# Side-chain chemistry of a nanobody against a bacterial Acb2/Tad1 hairpin domain protein

The site on this bacterial Acb2/Tad1 hairpin domain-containing protein posed a problem of mixed chemistry. Acidic, basic and aliphatic side chains lay side by side across helices, strands and loops, and a nanobody (VHH) had to fit them without leaving buried charges unpaired. Nothing was measured in an assay: all structures and effects on binding were computed.

Target sequence: MQVLVPGHRYVAHNFEDKNGHGQTIQFIHKEPKGNPTQLETVSDGTTNEELLSILIDRMAFLQNAFPCRENAIVITKLEESLMWLNKRTADRLKRNVEGKQIA

Starting nanobody: EVQLVESGGGLVQPGRSLTLSCAASGFEVRHSVMGWYRQAPGKQRELVAAIAGDEKIYADSVKGRFTISRDNAKNSIYLQMNSLRPEDTALYYCARIYPDRGQIFVDVWGQGTQVTVSS

Residues were numbered sequentially along each chain, not by an antibody scheme. Each mutant was made from, and compared with, the best design so far, called the parent.

## I104V

With I104V in CDR3, recognition of the target was predicted to continue essentially unaltered. Neither the starting design nor the mutant adopted a reliable binding position, so contacts could not explain the result. I104 was retained.

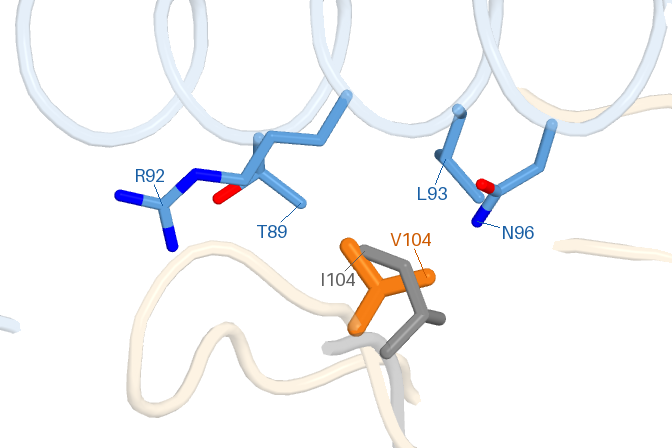
I104V, with the old side chain in gray, the new one in orange and target residues T89, R92, L93 and N96 in blue. Here and below, any dashes link polar atoms that lie close in one sampled model; the text counts only contacts that most of the models share.

## H31Y

By the model's reckoning, the CDR1 mutant H31Y was about as good a binder as the parent. The tyrosine lay against the target's helical residues I56 and L82, whereas the parent could not be placed with confidence. This hydrophobic contact brought no clear advantage, and H31 stayed.

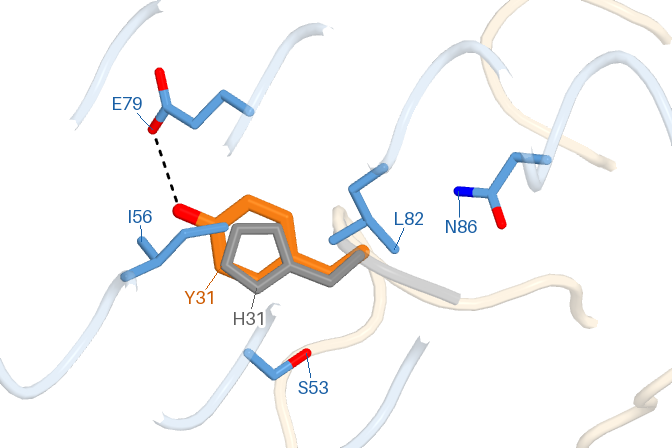
H31Y with target residues S53, I56, E79, L82 and N86.

## S32F

In terms of predicted binding, S32F in CDR1 made the nanobody superior to the parent. Where the serine had no dependable placement, the phenyl ring rested on E49, E50 and S53 of a target helix. Even polar side chains offer methylene groups for packing, and the broad ring probably used these to seat the loop. This mutant became the parent.

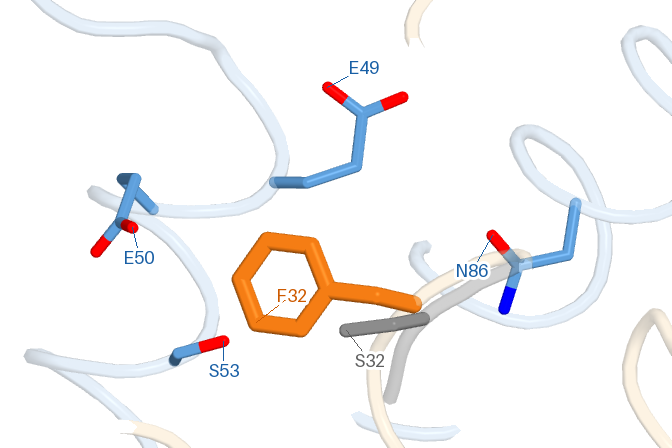
S32F with target residues E49, E50, S53 and N86.

## R101K

The CDR3 mutant R101K was expected to bind about as well as the parent. Arginine had formed a salt bridge with target E31 and touched target L39, both on strands; lysine kept only the L39 contact. The bridge therefore seemed to contribute little, though R101 remained.

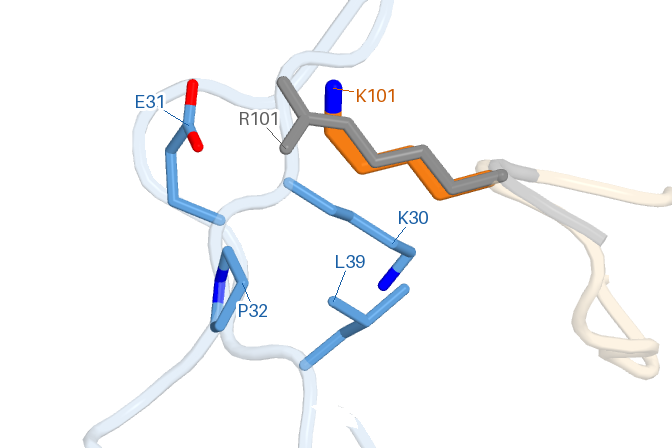
R101K with target residues K30, E31, P32 and L39.

## D100I

Once D100I was introduced into CDR3, the nanobody became a tighter binder in the model. Aspartate had lain against target K30 and L39 without forming a salt bridge. Isoleucine met target I28 and K30, while the binder's Y98 gave up its own contact with I28. A branched hydrocarbon plausibly suited these neighbors better than a carboxylate, which is costly to strip of water. D100I was carried forward alongside S32F.

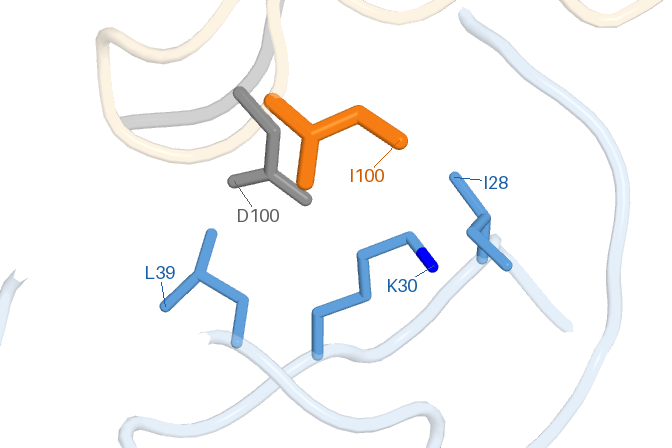
D100I with target residues I28, K30 and L39.

## Q103E

With Q103E in CDR3, computed recognition of the target stayed much the same. Glutamate preserved the packing against target T37 and L39 but lost glutamine's hydrogen bond to the T37 backbone. That bond appeared dispensable, and the parent was unchanged.

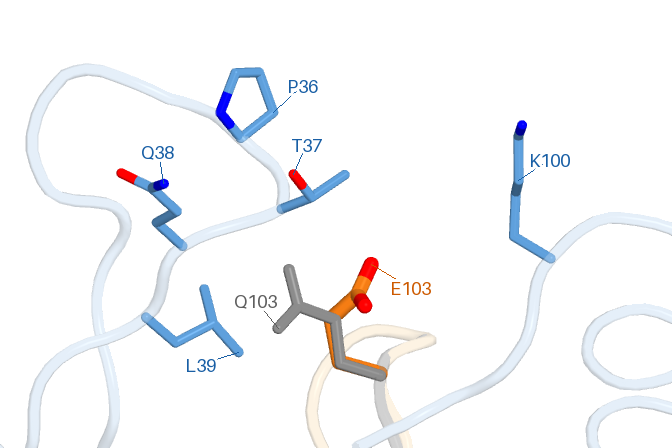
Q103E with target residues P36, T37, Q38, L39 and K100.

## I104H

The model judged the CDR3 mutant I104H a weaker binder than the parent. Isoleucine had rested on the target's helical L93, and histidine touched both L93 and R92. Elsewhere, binder L47 reached target V97, but binder F32 lost target S53 and binder E55 lost its salt bridge to target K94. The polar ring may have matched leucine poorly and shifted the nanobody. I104 was kept.

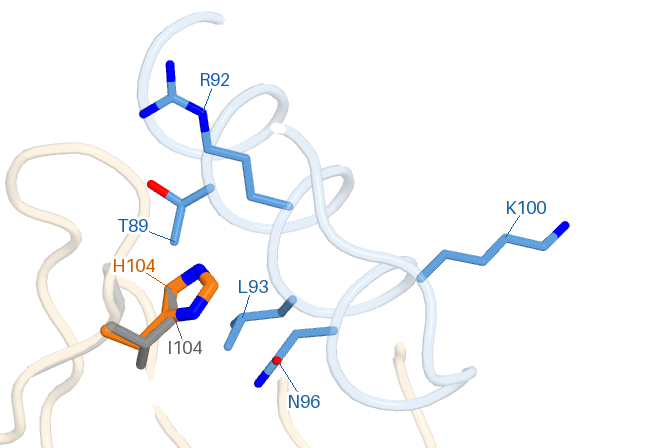
I104H with target residues T89, R92, L93, N96 and K100.

## H31L

For binding the target, H31L in CDR1 was predicted to leave the nanobody on par with the parent. Leucine lost histidine's hydrogen bond to target S53 but kept the packing on S53, I56 and L82 and the backbone hydrogen bond to N86. Binder L47 gained target V97, while binder F32 and E55 lost target E50 and A90, respectively. Filling the space seemed to matter more than the side-chain bond. H31L was not adopted.

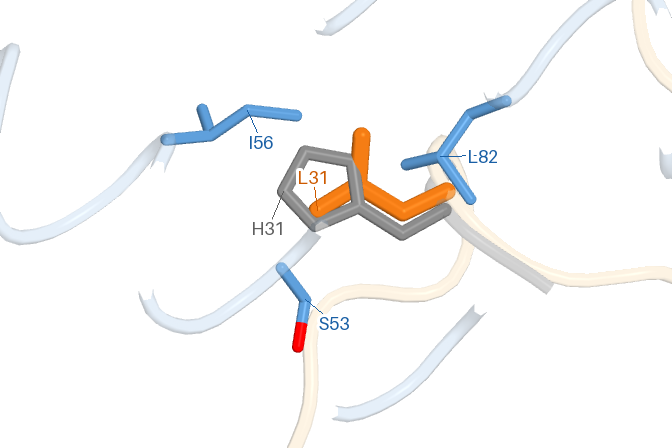
H31L with target residues S53, I56 and L82.

## F32L

The CDR1 mutant F32L was expected to bind less avidly than the parent. Leucine lost the ring's contacts with target E49, E50 and S53 and only grazed N86. The salt bridge from binder R30 to target E79 and the hydrogen bond from binder H31 to target S53 also went, as did an unfavorable approach of binder E28 to target D57. Hydrophobicity alone was apparently insufficient without the ring's reach and flat face, and F32 stayed.

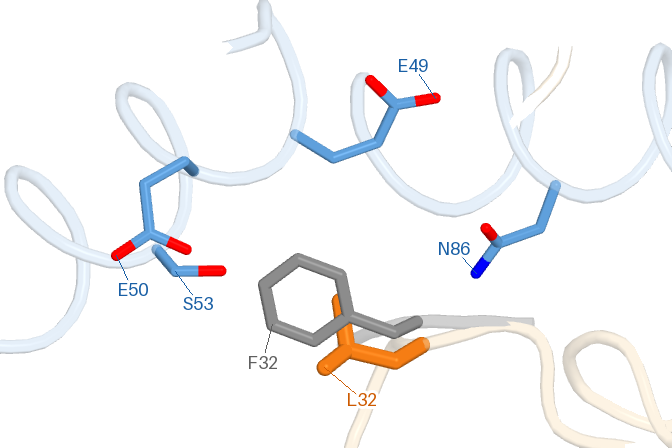
F32L with target residues E49, E50, S53 and N86.

## P99D

Once P99D entered CDR3, predicted binding became far tighter. Proline had simply leaned on target T89. Aspartate kept that contact, formed salt bridges with R88 and R92 on the same helix, and hydrogen-bonded to R88 through its backbone. Binder R101 also gained a hydrogen bond to the backbone of target K30, while binder E55 left target A90. Pairing a carboxylate with neighboring arginines probably drove the gain, perhaps helped by release of proline's backbone constraint. This mutant became the parent.

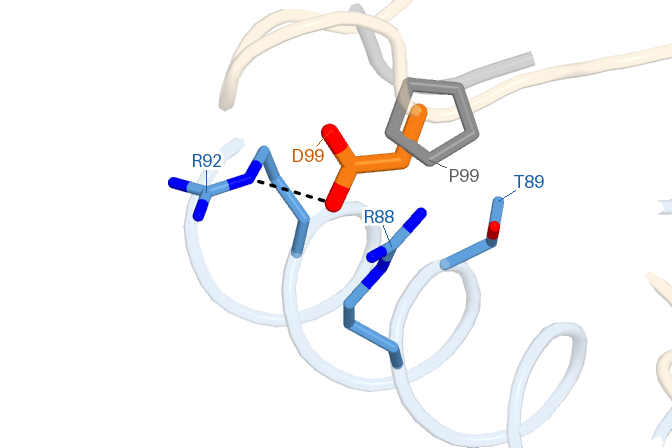
P99D with target residues R88, T89 and R92.

## R96H

With R96H in CDR3, recognition was predicted to deteriorate. Arginine had formed a salt bridge with target E50, whereas the shorter, largely neutral histidine found no lasting partner. Binder H31 lost its hydrogen bond to target S53, binder F32 its packing there, and binder Y98 its hydrogen bond to target T47. The bridge seemed to steady the surrounding interface, and R96 was retained.

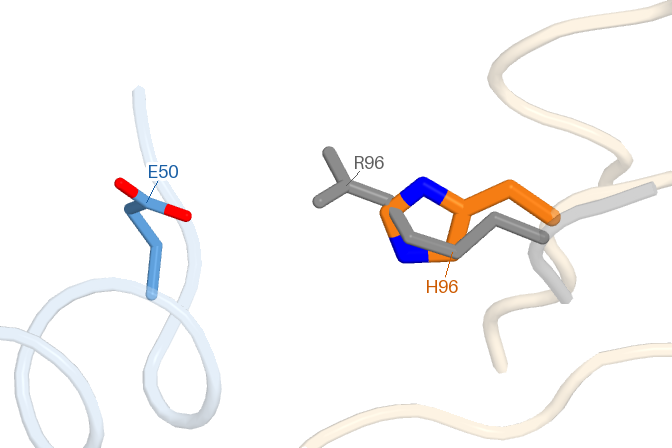
R96H with target residue E50.

## Y98E

By the model's reckoning, the CDR3 mutant Y98E bound more weakly than the parent. Tyrosine had hydrogen-bonded to target T47 and packed against T47 and E49. Glutamate instead brought a negative charge close to E49, and binder D99 lost its backbone hydrogen bond to target R88. Repulsion and lost packing could both have contributed. Y98 stayed.

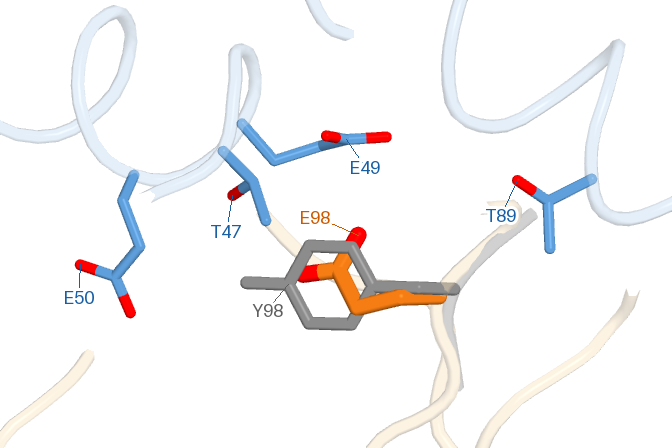
Y98E with target residues T47, E49, E50 and T89.

## R101L

In terms of modelled binding, R101L in CDR3 left the nanobody level with the parent. Leucine gave up the salt bridge to target E31 and the hydrogen bond to the K30 backbone, but lay against target K30 and L39. Binder I100 also lost target I28. As with lysine, packing on L39 apparently sufficed. The mutation was not carried forward.

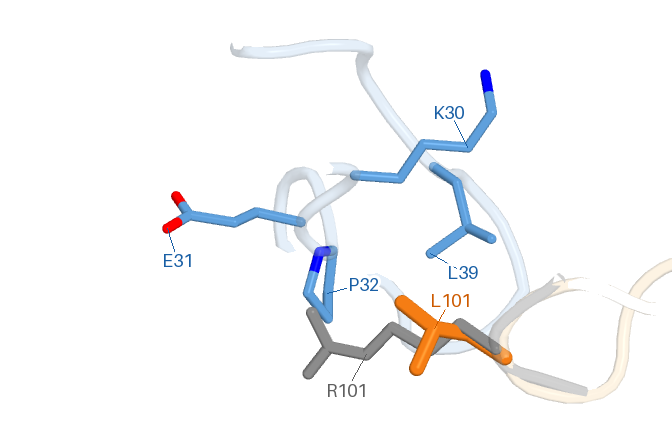
R101L with target residues K30, E31, P32 and L39.

## Y98G

The CDR3 mutant Y98G was expected to bind less avidly than the parent. Glycine replaced none of tyrosine's contacts with target T47 and E49. Further along the loop, binder D99 and G102 lost their backbone hydrogen bonds to target R88 and R92, and binder Q103 lost its packing on target T37. Since no charge was added, the result suggested that tyrosine itself mattered, possibly also by holding the loop in shape. Y98 was kept.

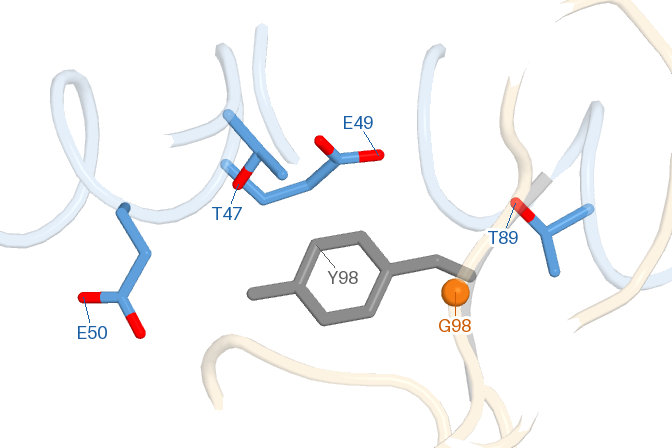
Y98G with target residues T47, E49, E50 and T89.

## Y58R

Once Y58R was introduced into CDR2, computed binding was neither clearly tighter nor weaker. Tyrosine had only brushed target V97, and arginine made no persistent contact. The position seemed peripheral, and the parent stood.

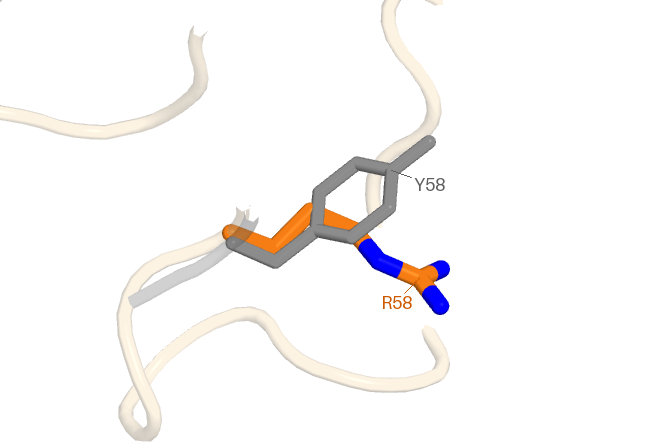
Y58R, with no target residue close enough to be drawn.

## H31M

With H31M in CDR1, recognition was predicted to continue much as before. Methionine retained the packing on target S53, I56 and L82 and the backbone hydrogen bond to N86, but not the hydrogen bond to S53. Binder I57 lost its packing on target L93, binder R96 its bridge to target E50, and binder Y98 its hydrogen bond to target T47. The contacts did not explain why these losses were tolerated. H31 remained.

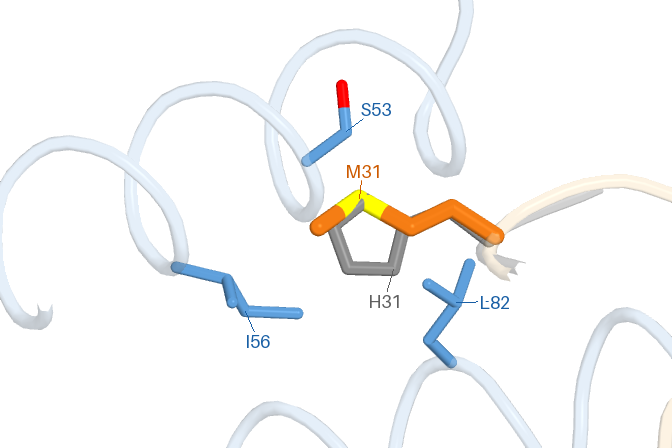
H31M with target residues S53, I56 and L82.

## R101Y

The model rated the CDR3 mutant R101Y about as good a binder as the parent. Tyrosine lost the salt bridge to target E31 but kept the L39 contact and the hydrogen bond to the K30 backbone. It added packing on target K30 and a hydrogen bond to target H8, while binder Q103 lost its packing on target T37. The exchanges appeared to balance, and R101 stayed.

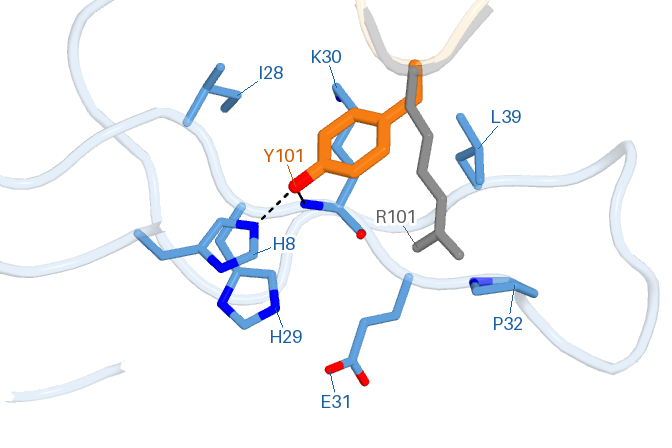
R101Y with target residues H8, I28, H29, K30, E31, P32 and L39.

## S32F/P99D/D100I

The best design of the series carried S32F/P99D/D100I. It was predicted to bind far better than the starting nanobody, with a confidently modelled interface.

Final sequence: EVQLVESGGGLVQPGRSLTLSCAASGFEVRHFVMGWYRQAPGKQRELVAAIAGDEKIYADSVKGRFTISRDNAKNSIYLQMNSLRPEDTALYYCARIYDIRGQIFVDVWGQGTQVTVSS

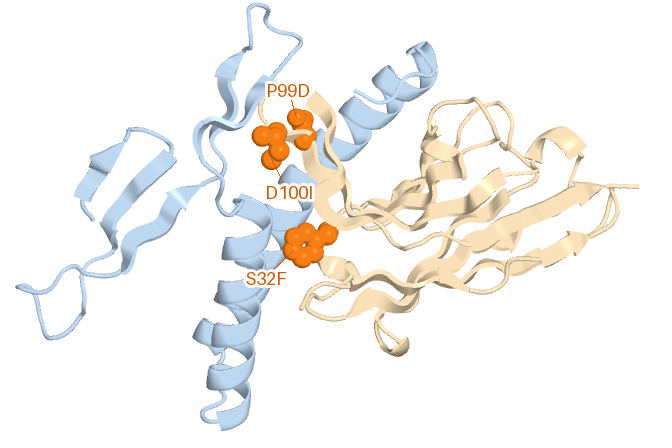
The final complex, with the target in pale blue, the binder in pale orange and the side chains changed by S32F/P99D/D100I as orange spheres.

## What the target wanted from a binder

The predictions favored complementary charges on the target's helices: binder D99 against target R88 and R92, which gave the largest gain, and binder R96 against target E50. They also favored aromatic rings nearby, with binder F32 on target E49, E50 and S53, and binder Y98 on target T47 and E49. Aliphatic side chains suited binder position 100, beside target I28 and K30, and position 104, beside target L93, although valine at 104 was tried only in a design without a reliable placement.

Other binder positions were permissive. Position 31 accepted several sizeable side chains that covered target I56 and L82, and position 101 accepted basic, aliphatic or aromatic ones that reached target L39. The single substitutions tried at 58 and 103 made little predicted difference.

The predictions argued against removing the ring at binder position 32 or 98, placing an acid next to target E49, and putting histidine in place of binder R96 or I104. Salt bridges were not equally valuable: those made with the helical R88 and R92 accompanied a large predicted gain, while the one to target E31 was repeatedly lost without evident cost.